# Editing a minibinder against a Porphyromonas thioesterase

This site on a Porphyromonas thioesterase poses a mixed chemical problem. Leucine, proline and phenylalanine offer nonpolar surface, but they lie among a lysine and two arginines, whose long hydrocarbon stems end in positive charges. A binder has to cover the oily parts while leaving those charges with water or a suitable partner. Here a 93-residue minibinder meets the site with four strands.

All structures and binding effects described here are computed predictions, and none has been measured.

Target sequence: MAPKSYLYISPTLIVRDYECDIQGVVNHANYLHYMEHARHQFLRIIGDSFSSKHGEGFDMFVTHAELDYHRSLRSDDTFVIGVTIDRKGPLLVVDEDVIRESDGVVVCSGRVHVAGVQDGRLTRGEYFDILMDYCDKHLKPLPFPCPSH

Starting binder sequence: SSEYEEIDLPGAQALLYIEREEEDGEVYEIIIELIVLLESGEVIEVSREFPEEEVGGVADMNMEEAAEILLEQFGEDPEIAALLEQVLAALRQ

Predicted starting complex, target first:
């Protein structure tokens, strides 16, 4: 497969033993935890956080999640998470690829939809527009970081 | 392009969207979305996507028709059906 370009790539993560099931592979539910971690880190690199936005009366809710499991991760595997974002009506769409570092293979592809609520009212995604504009001005999409040679 | 309607319902608020995705001036996908915030704090999303081969049949869809399509697809869930019936009632006024 050709490498993808990502708006953000997480720091390296290592599979923990307790994340694995009896068959020795990461339990499918933990991929959602990895993806959430990446979203939190992504927001922090632009100067925001979920907790700071909550303190401003703005809450974000995942309304939909899709995952495709292509390969397994095992204890001691290292991985990163590549993030891209887009809009869908009032929502933010976040694509999150879990990428095994040893071979660059996308082991799990995820997509979530995020709704915004400001002071108890649904927003039309005004914060997400600000977020996307900031990213367009200050971030450049990067290929997955390891060229073949 | 997007069209939307903001709808206040008893015990909820909703946004209904029709999105037309274009490439080179040609619509290749239409998406309808209902987002509902309940008094409980729950947020619900229901949506339907029309890929390029289906776009011609819904190109001129309005908000009432969008809500009817969502009701047909998701109406087996009684809570979703009730919300969509309220949305339709509001749109028909």
């Amino acid at each position: 497969m050709a490498p993808k370009s990502y708006l953000y790539i997480s720091p390296t993560l290592i599979v923990r033993d307790y994340e694995c099931d009896i068959q020795g592979v990461v339990n499918h539910a933990n991929y959602l935890h990895y993806m959430e971690h990446a979203r939190h880190q992504f927001l922090r690199i632009i100067g925001d956080s979920f907790s700071s936005k909550h303190g401003e009366g703005f809450d974000m809710f995942v309304t939909h999640a899709e995952l495709d499991y292509h390969r397994s991760l095992r204890s001691d595997d290292t991985f990163v998470i590549g993030v891209t974002i887009d809009r869908k009506g009032p929502l933010l769409v976040v694509d999150e690829d879990v990428i095994r570092e040893s071979d660059g293979v996308v082991v799990c592809s995820g997509r979530v939809h995020v709704a915004g609520v400001q002071d108890g009212r649904l927003t039309r995604g005004e914060y997400f527009d600000i977020l996307m504009d900031y990213c367009d001005k200050h971030l450049k999409p990067l290929p997955f970081p390891c060229p073949s040679h | 392009s997007s069209e939307y309607e903001e709808i206040d319902l008893p015990g909820a608020q909703a946004l209904l969207y029709i999105e037309r995705e274009e490439e080179d001036g040609e619509v290749y996908e239409i998406i309808i979305e209902l987002i509902v915030l309940l008094e409980s704090g729950e947020v619900i999303e229901v949506s339907r996507e029309f890929p390029e081969e289906e776009v011609g049949g819904v190109a001129d869809m309005n908000m009432e028709e969008a809500a009817e399509i969502l009701l047909e697809q998701f109406g087996e869930d009684p809570e979703i059906a009730a919300l969509l019936e309220q949305v339709l009632a509001a749109l028909r006024q």

In the starting design, which is the first running best, binder L15, I35 and L37 gather around target L122, and binder V43 rests on target F61 and T63. Binder E6, D8 and E45 form salt bridges with target R124, R121 and K88, respectively.

## E33H and I35V

The mutant with E33H and I35V, both in strand 3, scores below the running best. Binder H33 still lies against target K88, and the smaller V35 still reaches target L91 and L122. However, target K88 loses its salt bridge to binder E45 and its hydrogen bond to binder S47. Either these losses or thinner nonpolar packing could be responsible, and the two edits cannot be separated.

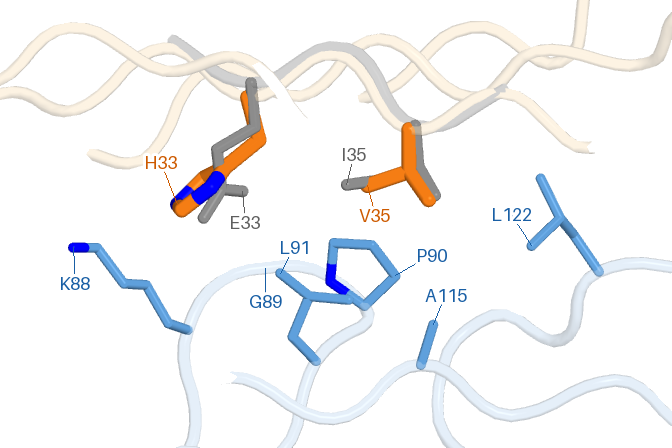
E33H and I35V with target K88, G89, P90, L91, A115 and L122, showing old side chains in gray, new ones in orange and target residues in blue. Only one of the repeated predictions is pictured each time, with dashes for its possible hydrogen bonds; the text follows the consensus of the predictions, so the two can differ.

## E49D

E49D, in strand 4, leaves predicted binding about the same and is not kept. The edit shortens the side chain while preserving its charge, and neither acid holds a lasting contact with the target in this comparison.

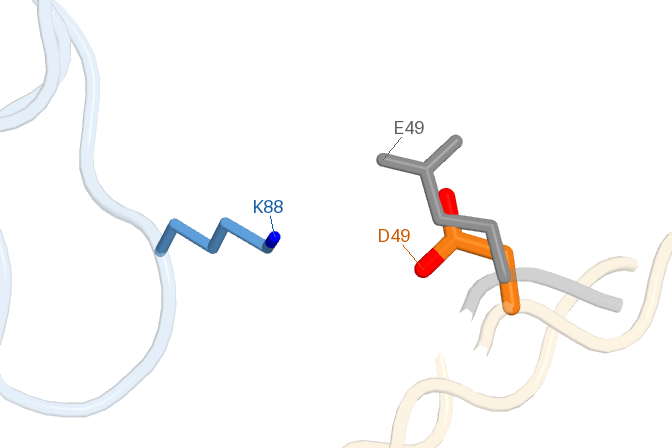
Binder edit E49D beside target K88.

## V36L

V36L, in strand 3, is predicted to strengthen binding, and this mutant becomes the running best. Valine and leucine both only graze target L122, while binder Q13 stops packing against that residue. The contacts do not explain the gain, though the larger side chain might help the binder's own packing.

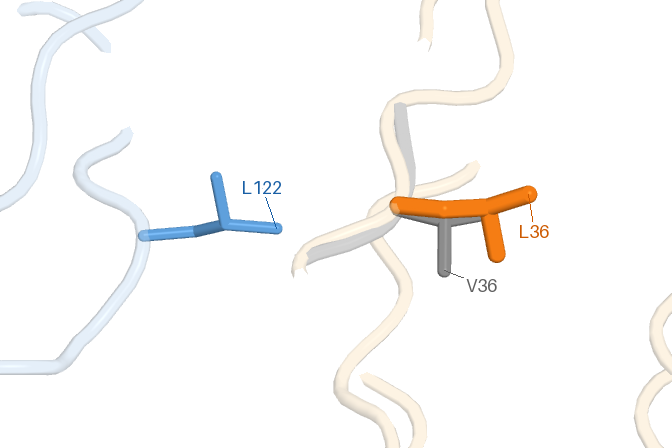
Binder edit V36L beside target L122.

## Y4F and E49D

Combining Y4F in strand 1 with E49D makes no clear predicted difference, so neither is retained. Without the tyrosine hydroxyl, binder F4 loses the hydrogen bond to target R124 but still leans on it. Binder D49 now forms a salt bridge with target K88. The loss and gain may cancel, or both may matter little.

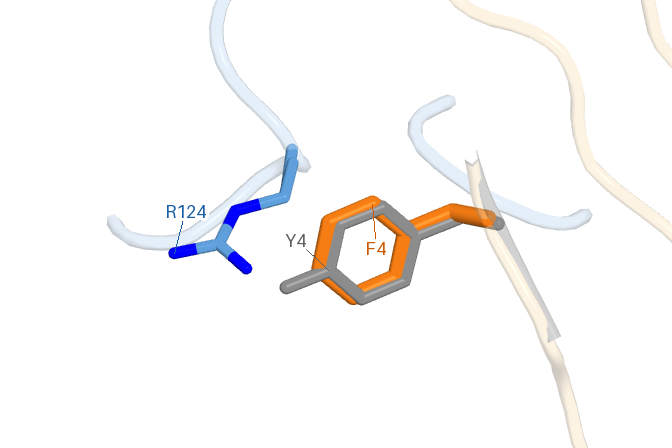
Binder edit Y4F with target R124.

## Y4F, I35L and E39D

The mutant carrying Y4F, I35L and E39D scores about level with the running best and is set aside. Binder F4 again touches target R124 without a hydrogen bond. Binder L35 adds target P90 to its contacts with L91 and L122, and binder E33 shifts from target K88 to P90 and L91. Position 39, in a binder loop, has no stable target contact with either acid. The rearranged packing brings no net predicted benefit.

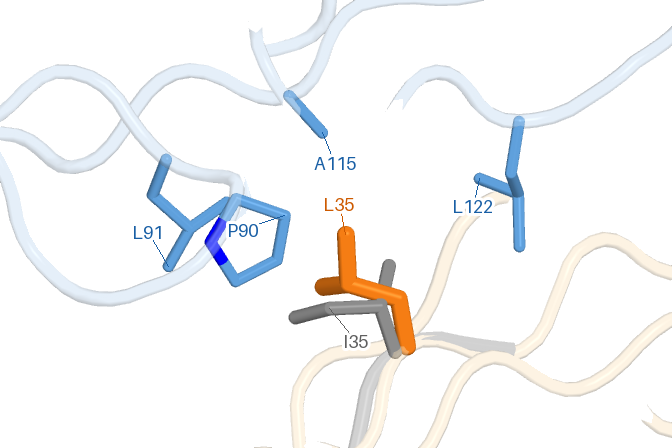
Binder edit I35L among target P90, L91, A115 and L122.

## Y4F and I18L

For Y4F together with I18L, the predicted effect is positive, and both edits are carried forward. Binder F4 gives up the hydrogen bond to target R124 but now spreads across target G89 and P90 as well as the arginine. Binder I35 also gains contact with target P90, while binder Y17 leaves target R124 and binder E19 loses its hydrogen bond to the target G89 backbone.

Position 18, in strand 2, does not engage the target before or after. Since the earlier Y4F mutants are neutral, L18 may help the sheet settle against the target's proline loop, but neither edit is tested alone.

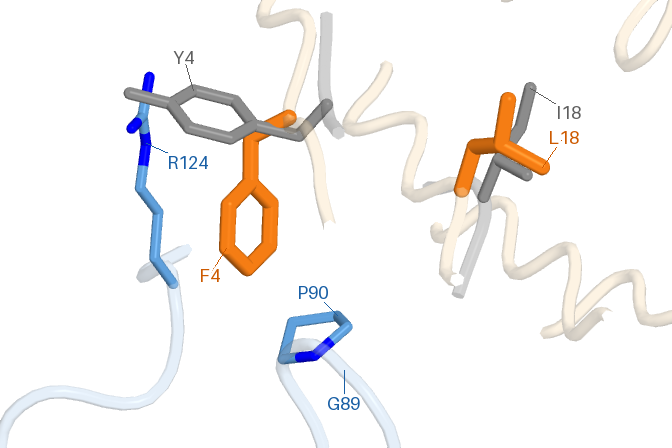
Binder edits Y4F and I18L with target G89, P90 and R124.

## F4W, Q13Y and L37T

With F4W, Q13Y and L37T, the mutant scores far below the running best. Binder W4 touches the same target residues as F4. In strand 2, binder Y13 lies against target R121 and L122 but lacks the hydrogen bonds that glutamine makes to the backbone of target G120 and L122. In strand 3, binder T37 still meets target L122, with a smaller, more polar side chain. Lost hydrogen bonds, poorer nonpolar cover and tryptophan's bulk are all plausible causes, and none is isolated.

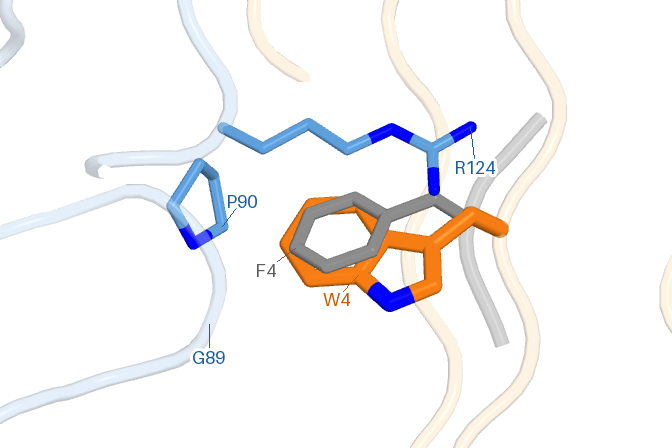
Binder edit F4W against target G89, P90 and R124.

## I31V

I31V, in strand 3, has essentially no predicted effect, and the running best stands. Binder I31 rests against target K88, whereas valine, one carbon smaller, hardly reaches it. That contact appears to contribute little.

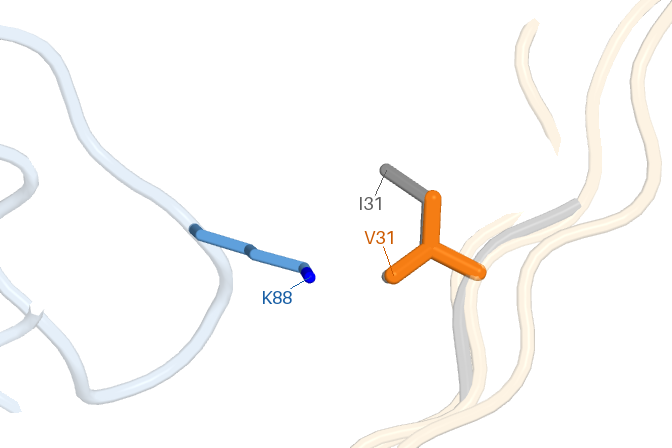
Binder edit I31V near target K88.

## E6D, E33I and I35L

The mutant combining E6D, E33I and I35L is predicted to bind more tightly and becomes the running best. In strand 1, binder D6 preserves the salt bridge to target R124. Binder position 33 trades its salt bridge with target K88 for nonpolar contact across target K88, P90 and L91, while binder L35 keeps the partners of I35. Elsewhere, binder Q13 gains packing on target L122 and loses its hydrogen bond to target G120, and binder E45 moves off target L91.

Isoleucine plausibly suits the surface formed by the lysine stem, proline and leucine better than an acid does, although this mutant alone cannot assign the credit.

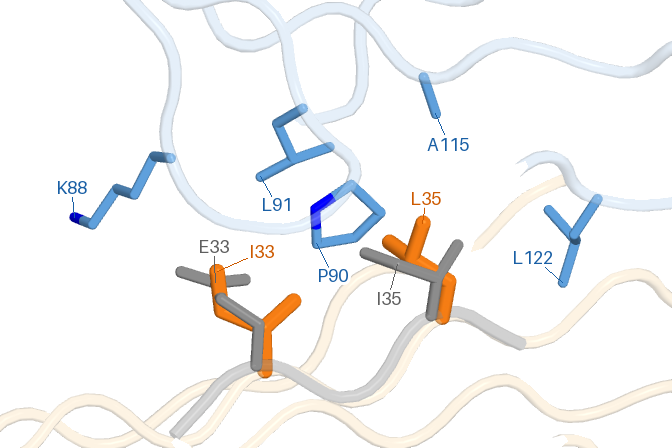
Binder edits E33I and I35L with target K88, P90, L91, A115 and L122.

## V43Q

V43Q, in strand 4, is predicted to weaken binding. Binder V43 fits against target F61, T63 and L122, whereas glutamine retains only F61. A compact, branched side chain that favors strands seems to fill this spot better than a long, flexible, polar one.

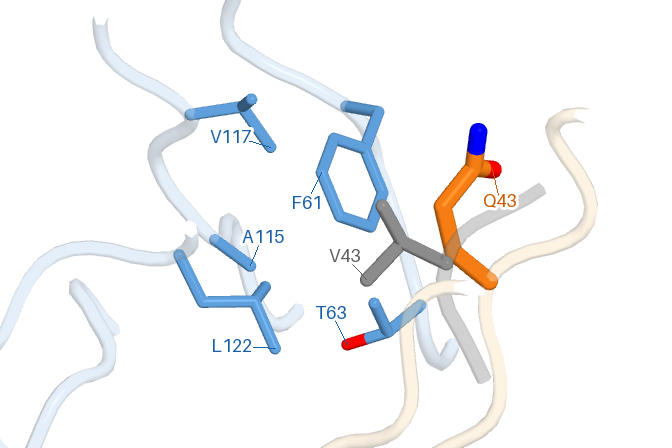
Binder edit V43Q among target F61, T63, A115, V117 and L122.

## S2E and E72Q

Together, S2E in strand 1 and E72Q in helix 1 leave the prediction essentially unchanged and are not adopted. Neither binder position makes a persistent target contact before or after, and the binder's net charge stays the same.

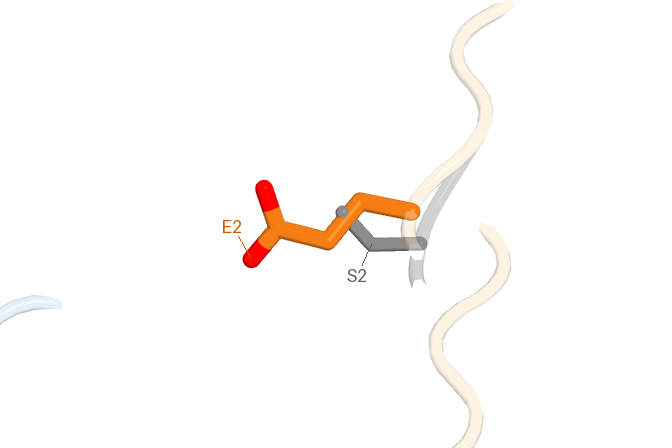
Binder edit S2E, with no target residue near enough to draw.

## V43W

The predicted effect of V43W is strongly negative. Binder W43 keeps contact with target F61 and T63 and adds a hydrogen bond to the target V62 backbone, but it loses target L122. Glutamine loses that contact too, which suggests that fit matters here beyond polarity: both larger side chains may be unable to sit where valine does.

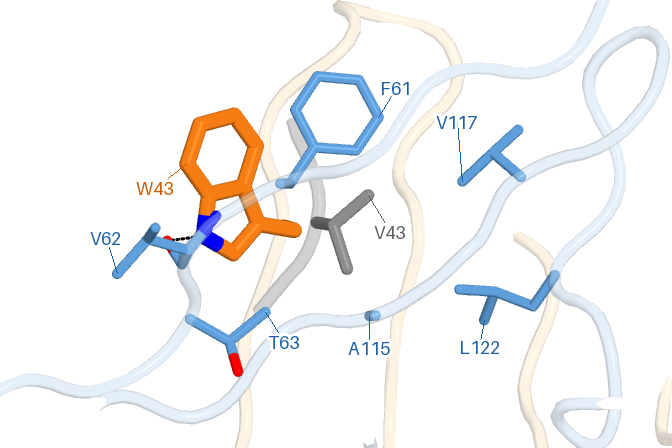
Binder edit V43W with target F61, V62, T63, A115, V117 and L122.

## L35I

The reversion L35I scores about the same as the running best, so leucine stays. Isoleucine holds target L91 and L122 but lets go of P90, and binder Q13 exchanges packing on target L122 for a hydrogen bond to the target G120 backbone. Either isomer appears adequate, making I35L an unlikely sole source of the earlier gain.

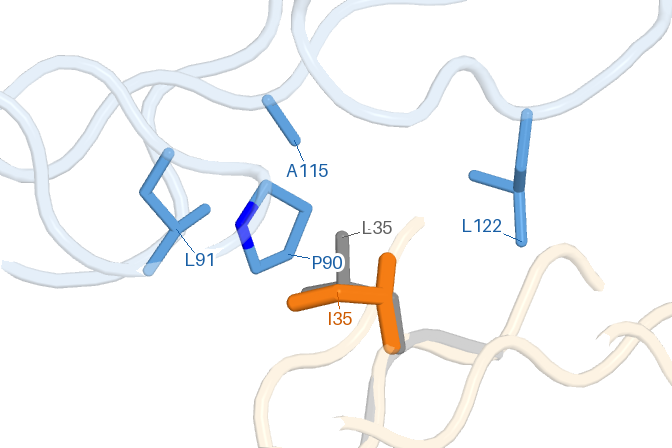
Binder edit L35I among target P90, L91, A115 and L122.

## D6E

Restoring glutamate with D6E is also neutral for predicted binding, and aspartate remains. Both acids pair with target R124, and binder Q13 makes the same exchange as in the preceding mutant. Because E6D and I35L can each be undone without clear cost, E33I is the likeliest source of their shared gain.

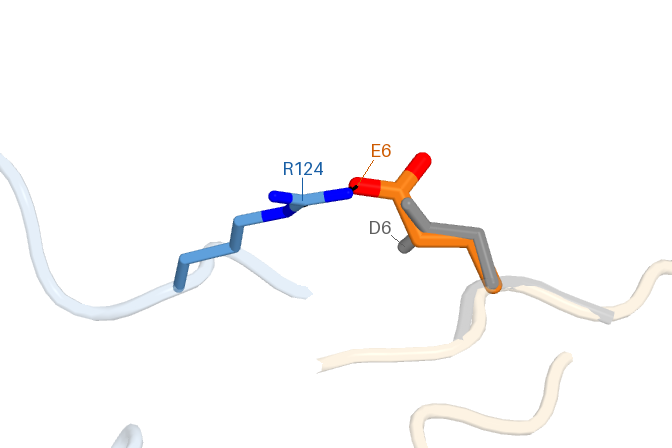
Binder edit D6E beside target R124.

## L15D

The L15D mutant, edited in strand 2, is predicted to bind more weakly. Binder L15 lies against target L122 and R124, while aspartate only skims target L122, T123 and R124 and forms no salt bridge. Binder Q13 again swaps packing on target L122 for the hydrogen bond to target G120. The likely cost is replacing nonpolar cover with an unpaired charge.

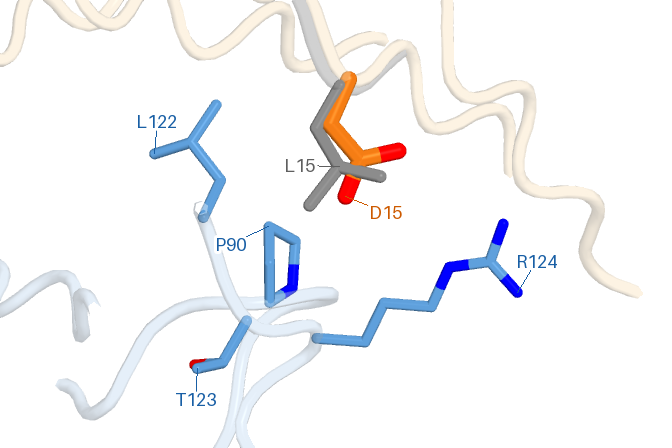
Binder edit L15D with target P90, L122, T123 and R124.

## The design with Y4F, E6D, I18L, E33I, I35L and V36L

The overall best design carries these six edits. It scores far above the starting design, and its interface is predicted with confidence.

Final binder sequence: SSEFEDIDLPGAQALLYLEREEEDGEVYEIIIILLLLLESGEVIEVSREFPEEEVGGVADMNMEEAAEILLEQFGEDPEIAALLEQVLAALRQ

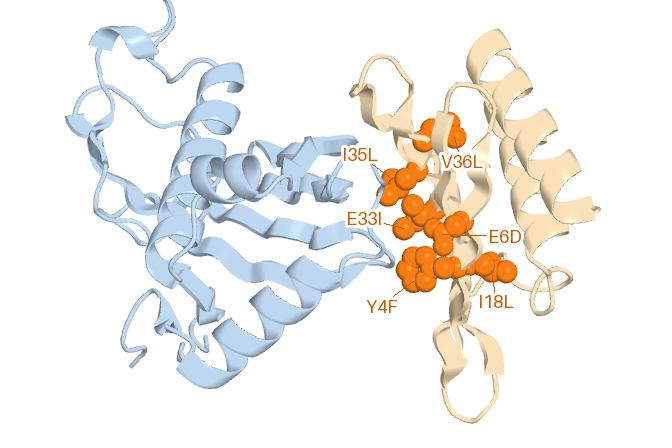
The final complex, with the target in pale blue, the binder in pale orange and side chains that differ from the start as orange spheres.

## What this target wants from a binder

The predictions favor a nonpolar center over target P90, L91 and L122. Binder L15, L37 and either leucine or isoleucine at 35 supply it, and I33 extends it onto target K88. Binder position 43 does best with compact valine against target F61, T63 and L122, while the rings of binder F4 and Y17 cover the target's proline loop.

Around this center, the favored design keeps polar partners: either acid at binder position 6 for target R124, binder D8 for target R121, binder Q13 for the target L122 backbone, and binder E45 for target T63 and H113. Binder E49 pairs with target K88. Binder D8, Y17 and E45 are never varied, so their roles rest on modelled contacts alone. Leucines at binder positions 36 and 18 are worth keeping despite little or no target contact, though only V36L is tested alone.

The predictions disfavor aspartate at binder position 15 and long or bulky residues at 43, as well as the combinations of E33H with I35V and of F4W with Q13Y and L37T. They favor close nonpolar fit at the center, and an added hydrogen bond or salt bridge is no guarantee of a predicted gain.